A Worked Example: Refining a Small Helical Binder Against an Agenet Domain

The target was an Agenet domain-containing protein from Pentapetalae, a group of flowering plants; the binder was a minibinder of 64 residues. All structures and all effects on binding described here were computed with a structure prediction model, and none was measured in the laboratory.

Target sequence: MAFKLNDLVEICKKEERFSGVYYTAILLAAVGRKRYLVRYENRFNEDGSRFLTEAVDSDEIRPSPPQPSGYNFAVAERVEAFVDFAWRVGTVIRKVDPNYYVKLDCNGKEHHCPFFKVRRHLEWQNGTWLSPATGSESSQENRSERGDQPEDPGN

Starting design: MKASDYTLPMLRDVLFVLLDEKAEDPDVNLGAIGRQLGFSGRSLRYFLRVARRFYPEWRRKKAQ

Co-folded model of the target and the binder:
Amino acid sequence: MAFKLNDLVEICKKEERFSGVYYTAILLAAVGRKRYLVRYENRFNEDGSRFLTEAVDSDEIRPSPPQPSGYNFAVAERVEAFVDFAWRVGTVIRKVDPNYYVKLDCNGKEHHCPFFKVRRHLEWQNGTWLSPATGSESSQENRSERGDQPEDPGN
Amino acid sequence: MKASDYTLPMLRDVLFVLLDEKAEDPDVNLGAIGRQLGFSGRSLRYFLRVARRFYPEWRRKKAQ
């Protein structure tokens, strides 16, 4: 078990429609073999009255990604854009300072994204953050730290 | 977040999800989970007793 109670985590559900889609949640409890109770910060229950609580599998959870200083993204860079209540993997198509147009993997559409809604795309694999473009390390001093501290400097 | 910080609807959602988990896995230990969430043993028993009364209706609506 790598996660602490009350950690801010990200959830990527296994279903294909959620591939590359990360919802922020709070880890409330460990509830069984490789299952955790979470409460989403951005995902509502069916009637919209409050944020959803559910149990998820451990392989659907990752820590909050590290937020290195500096965040100037280039055209063609792989990023995650905050659209429709989730961080969604995509590619920078165009820059219109200070903002970006990002083509999202999940729907193939371009979205105009304020700079504070765009972050580096990283994958969580075997306790380590990796940049998919290189497959090698990114600057990961906090891969063993799982917490609610990461702040995106561009927020 | 402690159980004392939850609204009653939030607390109810938590307990219903835990009852679903227990239904699918008998080895789920509701007492241990309650301690993680900050319940006293007496308060957990009370809230679970209430939740169990309404759980069948909640589950039926969820399946719709």
């Amino acid at each position: 078990m790598a996660f602490k109670l009350n950690d801010l985590v990200e959830i990527c559900k296994k279903e294909e429609r959620f591939s590359g889609v990360y919802y922020t949640a709070i880890l409330l409890a460990a509830v069984g073999r490789k299952r955790y109770l979470v409460r989403y910060e951005n995902r509502f229950n069916e009637d919209g009255s409050r944020f959803l609580t559910e149990a998820v599998d451990s392989d659907e959870i990752r820590p909050s990604p590290p937020q290195p200083s500096g965040y100037n993204f280039a055209v063609a860079e792989r990023v995650e854009a905050f659209v429709d209540f989730a961080w969604r993997v995509g590619t920078v198509i165009r820059k219109v300072d200070p903002n970006y147009y990002v083509k999202l993997d999940c729907n193939g559409k371009e979205h105009h994204c304020p700079f504070f809604k765009v972050r580096r795309h990283l994958e969580w694999q075997n306790g380590t953050w990796l940049s998919p473009a290189t497959g090698s390390e990114s600057s990961q001093e906090n891969r063993s730290e799982r917490g609610d501290q990461p702040e995106d400097p561009g927020n | 977040m402690k159980a004392s910080d939850y609204t009653l609807p939030m607390l109810r959602d938590v307990l219903f999800v835990l009852l679903d988990e227990k239904a699918e896995d008998p080895d789920v230990n509701l007492g241990a989970i309650g301690r993680q969430l900050g319940f006293s043993g007496r308060s957990l028993r009370y809230f679970l007793r209430v939740a169990r009364r309404f759980y069948p209706e909640w589950r039926r609506k969820k399946a719709q």

The starting design sat on strands and loops of the target, using its N-terminal loop and two helices. In helix 1, the binder's Val14, Val17 and Leu18 lay against a largely nonpolar patch that included the target's Val31 and Leu37. Around them were charged pairs: binder Asp13 with target Arg50, and binder Glu21 with target Arg35. Pro9 and Met10 rested on target Arg50 and Arg39. In helix 2, Ile33 and Leu37 added nonpolar contacts, while the side chain of Gln36 hydrogen-bonded to the backbone of target Ala30. At the N-terminus, the backbone of Met1 hydrogen-bonded to target Asn6. This design was the first reference; a mutant replaced it only if it was predicted to bind better.

1. The first mutant carried Pro9Asp, near the start of helix 1, where the proline lay against target Arg50. The mutation is computed to be tolerated, with predicted binding essentially unchanged, and the reference was kept. Asp9 still rested on Arg50, but no salt bridge was modelled. The arginine was already paired with binder Asp13, which may be why a second acid added little.

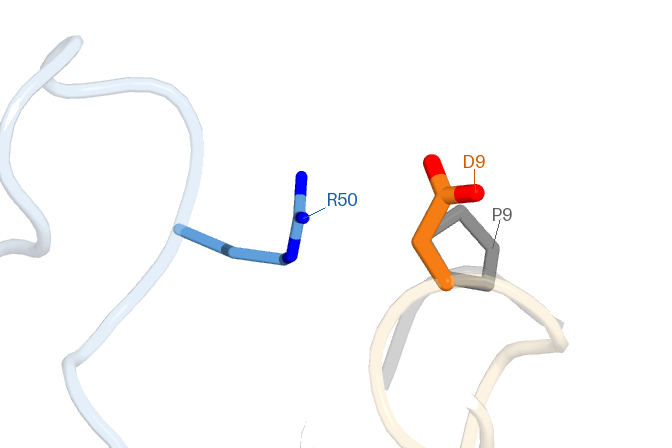
Pro9Asp beside target Arg50, with the old side chain in gray, the new one in orange and the target residue in blue. Dashes in these pictures mark polar contacts in a single prediction; a bond that most other predictions lack is treated as absent in the text.

2. Met10Glu changed the next residue of helix 1, whose long nonpolar side chain lay over target Arg39. Predicted binding was again about level with the reference, which stayed in place. Glu10 formed a salt bridge with Arg39, and binder Glu21 gained contact with target Arg35. Probably the new charge pairing roughly made up for the lost methionine contact.

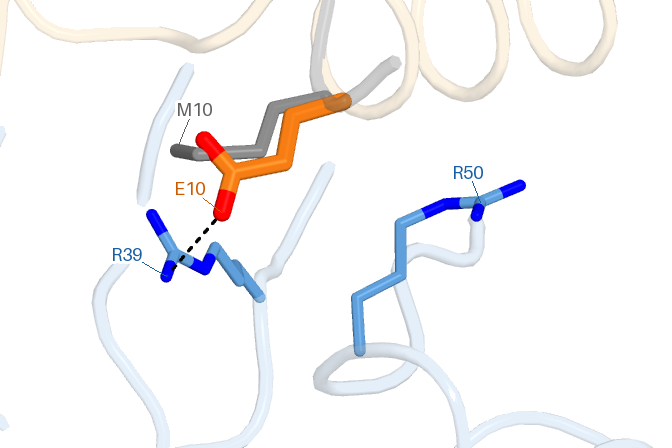
Met10Glu, shown with target Arg39 and Arg50.

3. Pro9Asp + Ala23Asp combined the earlier change at position 9 with a new acid late in helix 1, where Ala23 had no steady contact with the target. The pair scores about the same as the reference, so neither mutation was carried forward. Asp9 kept its contact with target Arg50, and Asp23 touched nothing steadily. Binder Leu18 lost its contact with target Val31, yet the contacts alone do not show why this cost so little.

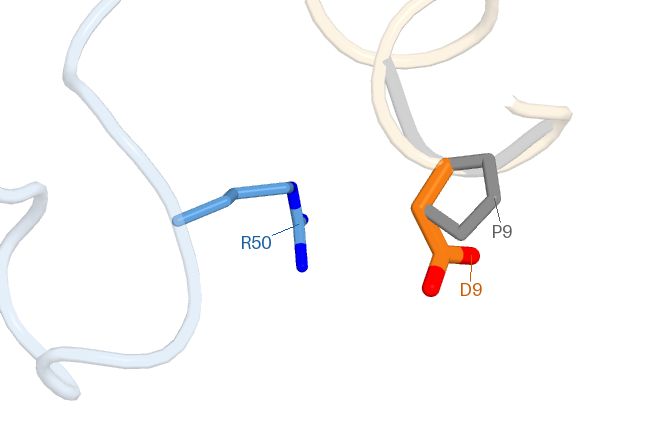
Pro9Asp from the double mutant, next to target Arg50.

4. Val17Thr + Glu21Phe altered two helix 1 residues facing the target. Val17 was in contact with target Leu37, Thr53, Glu54 and Ala55; Glu21 paired with Arg35 and touched Ala55. The mutant is predicted to bind far worse, and the reference was retained. The model did not settle on a reliable placement, so no new contacts can be described. Threonine is more polar than valine and phenylalanine lacks glutamate's charge, so either change could have contributed.

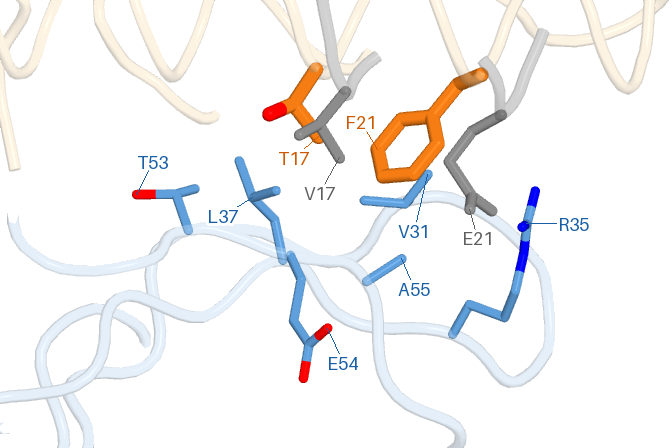
Val17Thr and Glu21Phe, with target Val31, Arg35, Leu37, Thr53, Glu54 and Ala55.

5. Tyr6Phe + Asp13Trp paired a loop mutation with one in helix 1. Tyr6 made only slight contact with target Leu28, whereas Asp13 held a salt bridge to target Arg50. Together the mutations are computed to be strongly unfavorable, and the reference did not change. The binding arrangement was again uncertain. A likely contributor is the replacement of a small acid facing an arginine by a large, uncharged ring, though the pair does not isolate it.

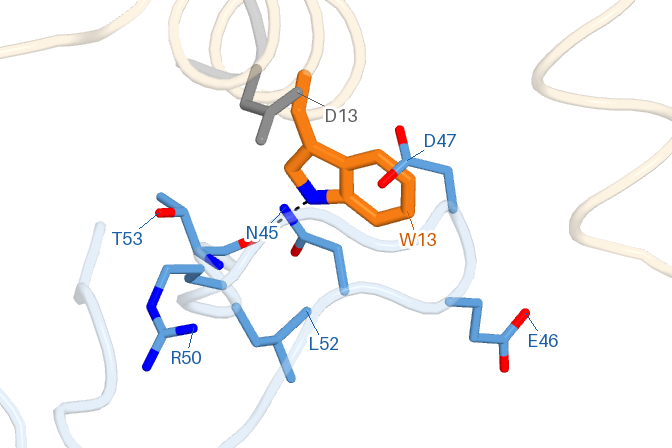
Asp13Trp, with target Asn45, Glu46, Asp47, Arg50, Leu52 and Thr53.

6. In Glu21Lys + Leu37Ala, the first mutation reversed the charge that paired with target Arg35, and the second shortened a helix 2 leucine lying against target Leu28 and Ala29. Predicted binding was greatly reduced, leaving the reference as it was. No dependable interface was modelled. Lysine would be expected to repel Arg35, and alanine offers less nonpolar surface than leucine; their separate costs are unknown.

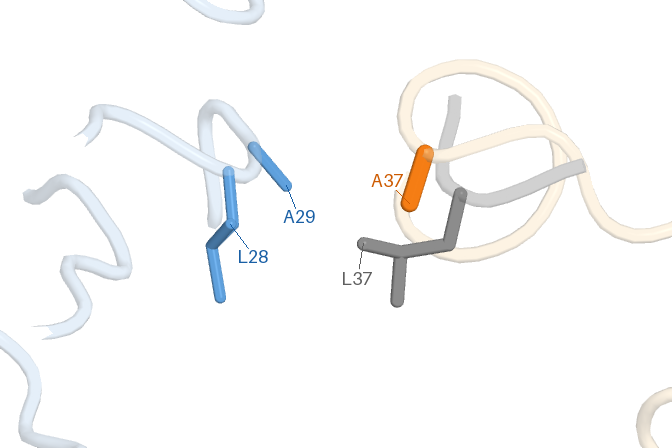
Leu37Ala laid onto the pose of the earlier design, with target Leu28 and Ala29.

7. Pro9Glu returned to the start of helix 1 with a longer acid in place of the proline that touched target Arg50. It scores neither clearly above nor clearly below the reference, which was therefore kept. Glu9 remained against Arg50, again without a modelled salt bridge. As with aspartate, the nearby Asp13 may already have met the arginine's need for a negative partner.

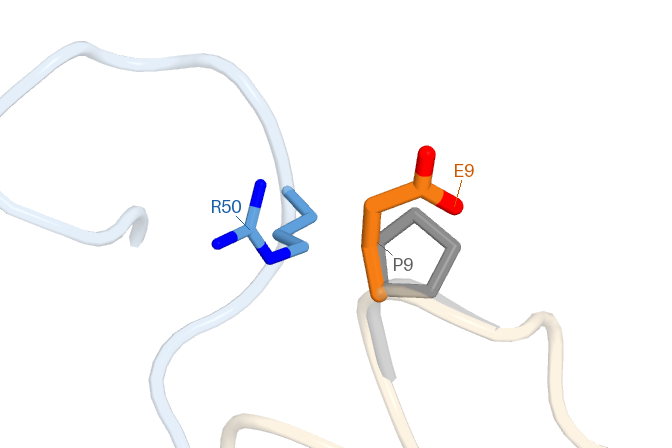
Pro9Glu beside target Arg50.

8. Met10Pro + Val28Ala joined a helix 1 mutation to one in the loop between the helices. Met10 covered target Arg39, while Val28 only grazed target Val31. The double mutant is predicted to be severely damaging to binding, and it was set aside. Its placement was unreliable. Proline is poorly suited to the interior of a helix, so Met10Pro may have disturbed helix 1, but the effect of Val28Ala cannot be separated here.

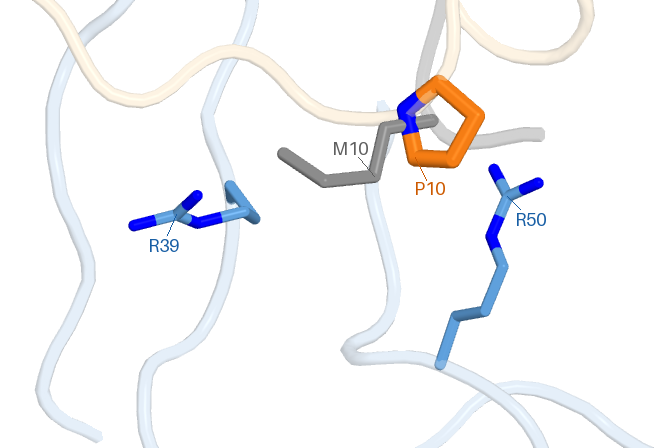
Met10Pro, with target Arg39 and Arg50.

9. Met1Tyr changed the N-terminal residue, whose backbone hydrogen-bonded to target Asn6. This mutation is predicted to be tolerated, with no meaningful gain or loss, and the reference stood. The backbone hydrogen bond survived, as expected for a contact that does not use the side chain. The tyrosine also reached target Ile26 and Arg39, but these added contacts brought no predicted benefit.

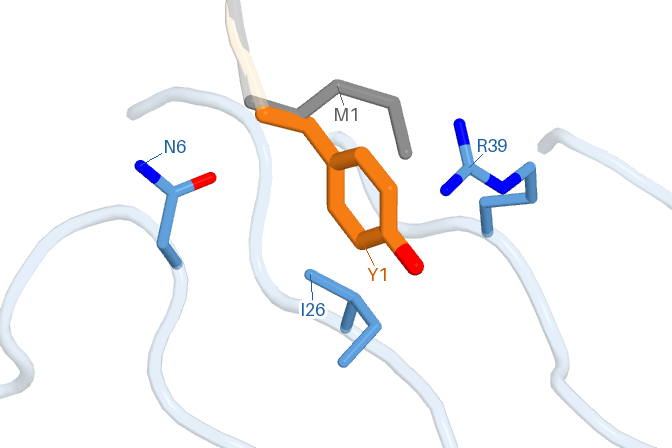
Met1Tyr, with target Asn6, Ile26 and Arg39.

10. Arg12Gln + Ala32Glu changed one residue in each helix, neither of which had a steady contact with the target. The combination is computed to be favorable, scoring plainly above the reference, and became the new reference. Both new side chains still lacked steady contacts. Elsewhere, Glu21 and Val28 gained contact with target Val31, while Asp13 kept its salt bridge to Arg50 but lost its packing there. The contacts do not fully explain the gain, nor do they divide it between the two mutations.

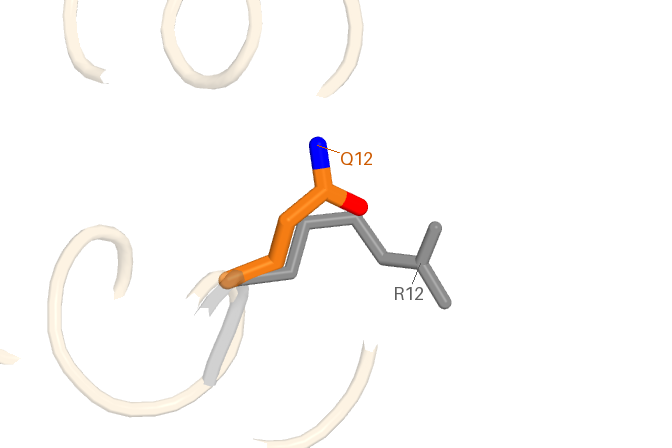
Arg12Gln, with no target residue close enough to be drawn.

11. Tyr6Trp + Gln36Trp, built on the new reference, put large aromatic rings in the loop and in helix 2. Tyr6 had made slight contact with target Leu28 and Arg39; Gln36 touched Leu5, Ala29 and Ala30 and hydrogen-bonded to the backbone of Ala30. The mutant scores below the reference, which was retained. Trp6 lay against Leu28, and Trp36 hydrogen-bonded to the backbone of Leu28 instead. Binder Val17 lost target Ala55, and binder Leu37 lost target Ala29 and Leu37. The bulk of Trp36 may have disturbed these neighbors.

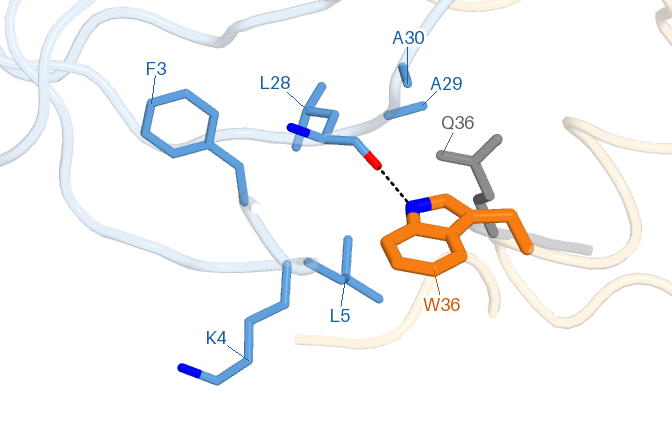
Gln36Trp, with target Phe3, Lys4, Leu5, Leu28, Ala29 and Ala30.

12. Val17Trp + Glu21Tyr enlarged two side chains of helix 1. Val17 occupied the area around target Leu37, Thr53, Glu54 and Ala55, and Glu21 contacted Val31 and Ala55 while pairing with Arg35. Predicted binding fell a long way, so the reference remained. No trustworthy arrangement emerged. Two large rings were probably too bulky for this close-packed face, although the shared result cannot assign blame to either.

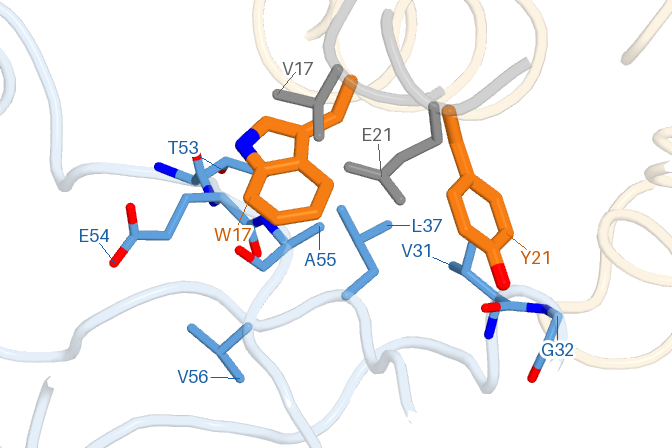
Val17Trp and Glu21Tyr laid onto the pose of the earlier design, with target Val31, Gly32, Leu37, Thr53, Glu54, Ala55 and Val56.

13. Met1Phe + Glu21Asp combined an aromatic residue at the N-terminus, where Met1 touched target Arg39, with a shorter acid at position 21, where glutamate met Val31, Arg35 and Ala55. The pair is predicted to bind far worse and was not adopted. Asp21 kept the salt bridge to Arg35 and the contact with Val31 but lost Ala55; Phe1 made only marginal contact with Asn6. Retaining the charge pair was evidently not enough, but the contacts do not clearly explain so large a drop.

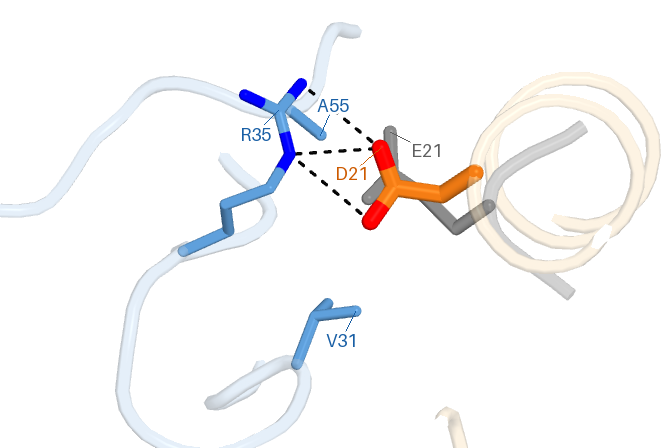
Glu21Asp, with target Val31, Arg35 and Ala55.

14. Tyr6Glu + Asp13Glu introduced an acid in the loop and lengthened the one paired with target Arg50. Tyr6 had only light contact with Leu28 and Arg39. The result is computed to be highly unfavorable, and the reference was unchanged. Glu6 formed a salt bridge with Arg39, while Glu13 kept its pairing with Arg50 and added a hydrogen bond to Asn45. However, Pro9 lost Arg50, and Val17 lost Thr53 and Ala55. The longer Glu13 may have shifted helix 1, outweighing the new polar contacts.

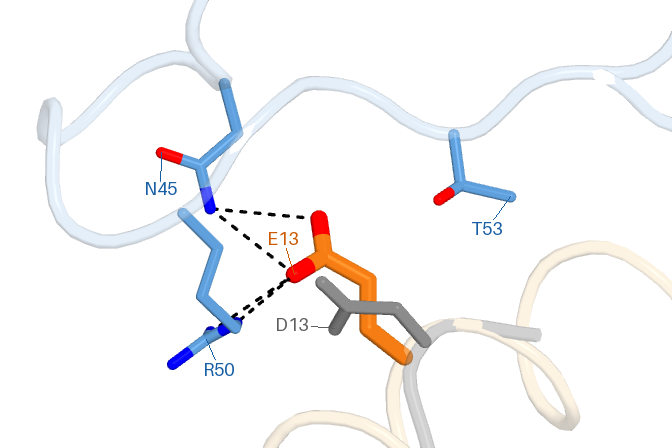
Asp13Glu, with target Asn45, Arg50 and Thr53.

15. Ile33Phe + Gln36Ile made two changes in helix 2. Ile33 lay against target Val31; Gln36 touched Leu5, Ala29 and Ala30 and hydrogen-bonded to the backbone of Ala30. The mutant scores far below the reference, which was kept. Phe33 reached Ala29, Val31 and Leu37, but Ile36 retained only Leu5, and binder Leu37 lost its contacts with target Leu28, Ala29 and Leu37. Isoleucine cannot replace glutamine's side-chain hydrogen bond, a probable part of the cost.

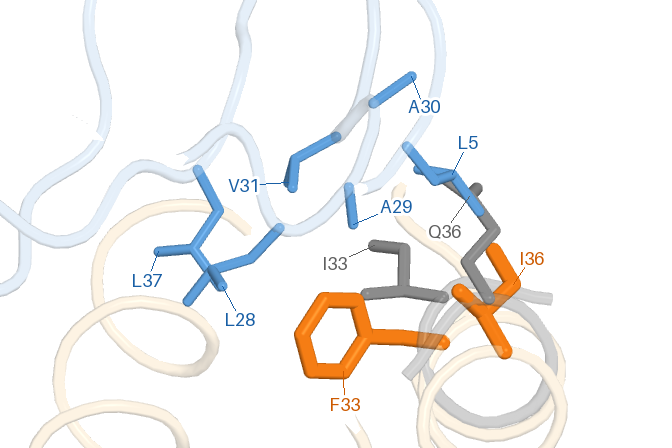
Ile33Phe and Gln36Ile, with target Leu5, Leu28, Ala29, Ala30, Val31 and Leu37.

16. Gln36Glu + Leu37Glu placed two acids side by side in helix 2. Gln36 supplied the hydrogen bond to the backbone of target Ala30, and its neighbor Leu37 covered target Leu28, Ala29 and Leu37. Predicted binding was drastically reduced; the reference held. The model gave no reliable interface. A charged side chain at position 37 would face a nonpolar surface, a likely source of trouble, though Gln36Glu may also have contributed.

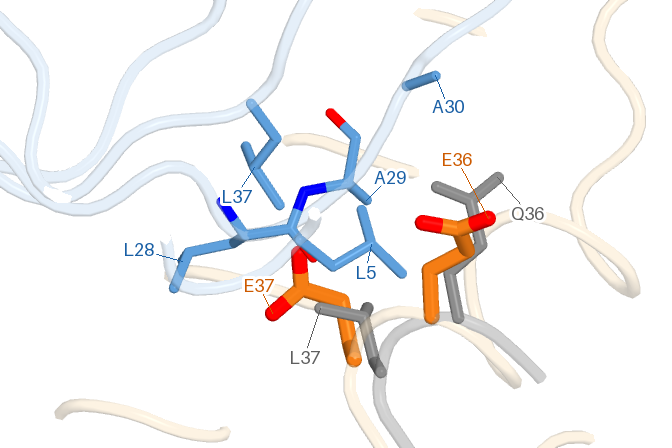
Gln36Glu and Leu37Glu laid onto the pose of the earlier design, with target Leu5, Leu28, Ala29, Ala30 and Leu37.

17. Glu21Ala was a single mutation in helix 1, removing the side chain that paired with target Arg35 and touched Val31 and Ala55. It is predicted to be advantageous, plainly improving on the reference, and it was carried forward. Ala21 made only faint contact with Val31 and Arg35. Binder Glu24 now formed the salt bridge with Arg35, and Leu18 gained target Leu37, although binder Leu37 lost Ala29 and Leu37. Glu24 may have made the charge at position 21 dispensable, leaving room for a small residue.

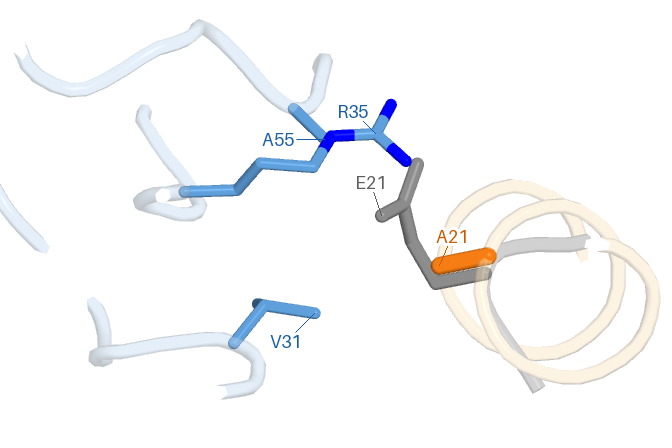
Glu21Ala, with target Val31, Arg35 and Ala55.

18. Val28Ala tested the loop between the helices on its own, now that Val28 lay against target Val31. The mutation is predicted to weaken binding by a clear margin, and the reference was retained. Ala28 kept only slight contact with Val31 and Gly32. The smaller side chain probably gave up useful nonpolar contact.

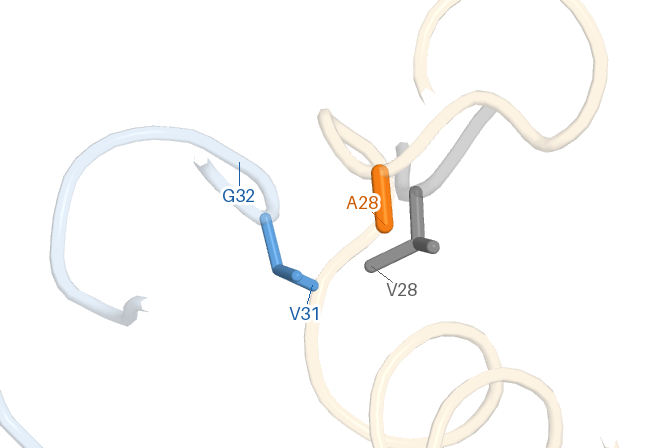
Val28Ala, with target Val31 and Gly32.

The overall best was therefore the reference set by Glu21Ala, which also carried Arg12Gln + Ala32Glu. It is predicted to bind far better than the starting design, with a confidently modelled interface.

Final design: MKASDYTLPMLQDVLFVLLDAKAEDPDVNLGEIGRQLGFSGRSLRYFLRVARRFYPEWRRKKAQ

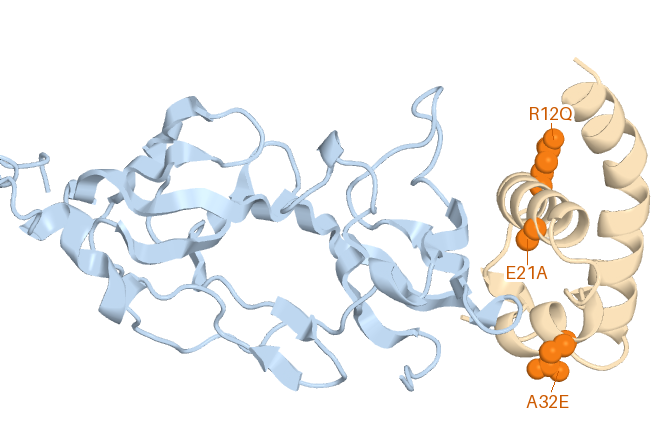
The whole final complex, with the target in pale blue, the binder in pale orange and the side chains that differ from the start as orange spheres.

For this target, the predictions favor a compact nonpolar core framed by a few well-placed polar contacts. In the final model, Val14, Val17 and Leu18 of helix 1, Val28 of the loop, and Ile33 and Leu37 of helix 2 cover target Leu28, Val31, Leu37 and their neighbors. Val28 has the clearest support, since shortening it alone lowered predicted binding. Changes at Val17, Ile33 and Leu37 were also unfavorable, but always alongside other mutations; Val14 and Leu18 were never varied.

At position 13, the predictions favor keeping aspartate opposite target Arg50: both replacements, tryptophan and glutamate, came in poorly scoring pairs. At position 36, glutamine suits the backbone of target Ala30, and tryptophan, isoleucine and glutamate all appeared in weaker mutants. At position 21, a small alanine is favored when Glu24 can pair with target Arg35. Lysine, aspartate and large aromatic residues there all accompanied large losses, though never alone.

The edge is more forgiving. Position 9 accepted either acid without benefit, position 10 accepted glutamate, and position 1 accepted tyrosine while its backbone held target Asn6. Residues without direct contact can still matter, as Arg12Gln + Ala32Glu showed. What the predictions advise against is bulk or charge forced into the nonpolar core, proline within helix 1, and a new polar contact bought by disturbing the packing around it.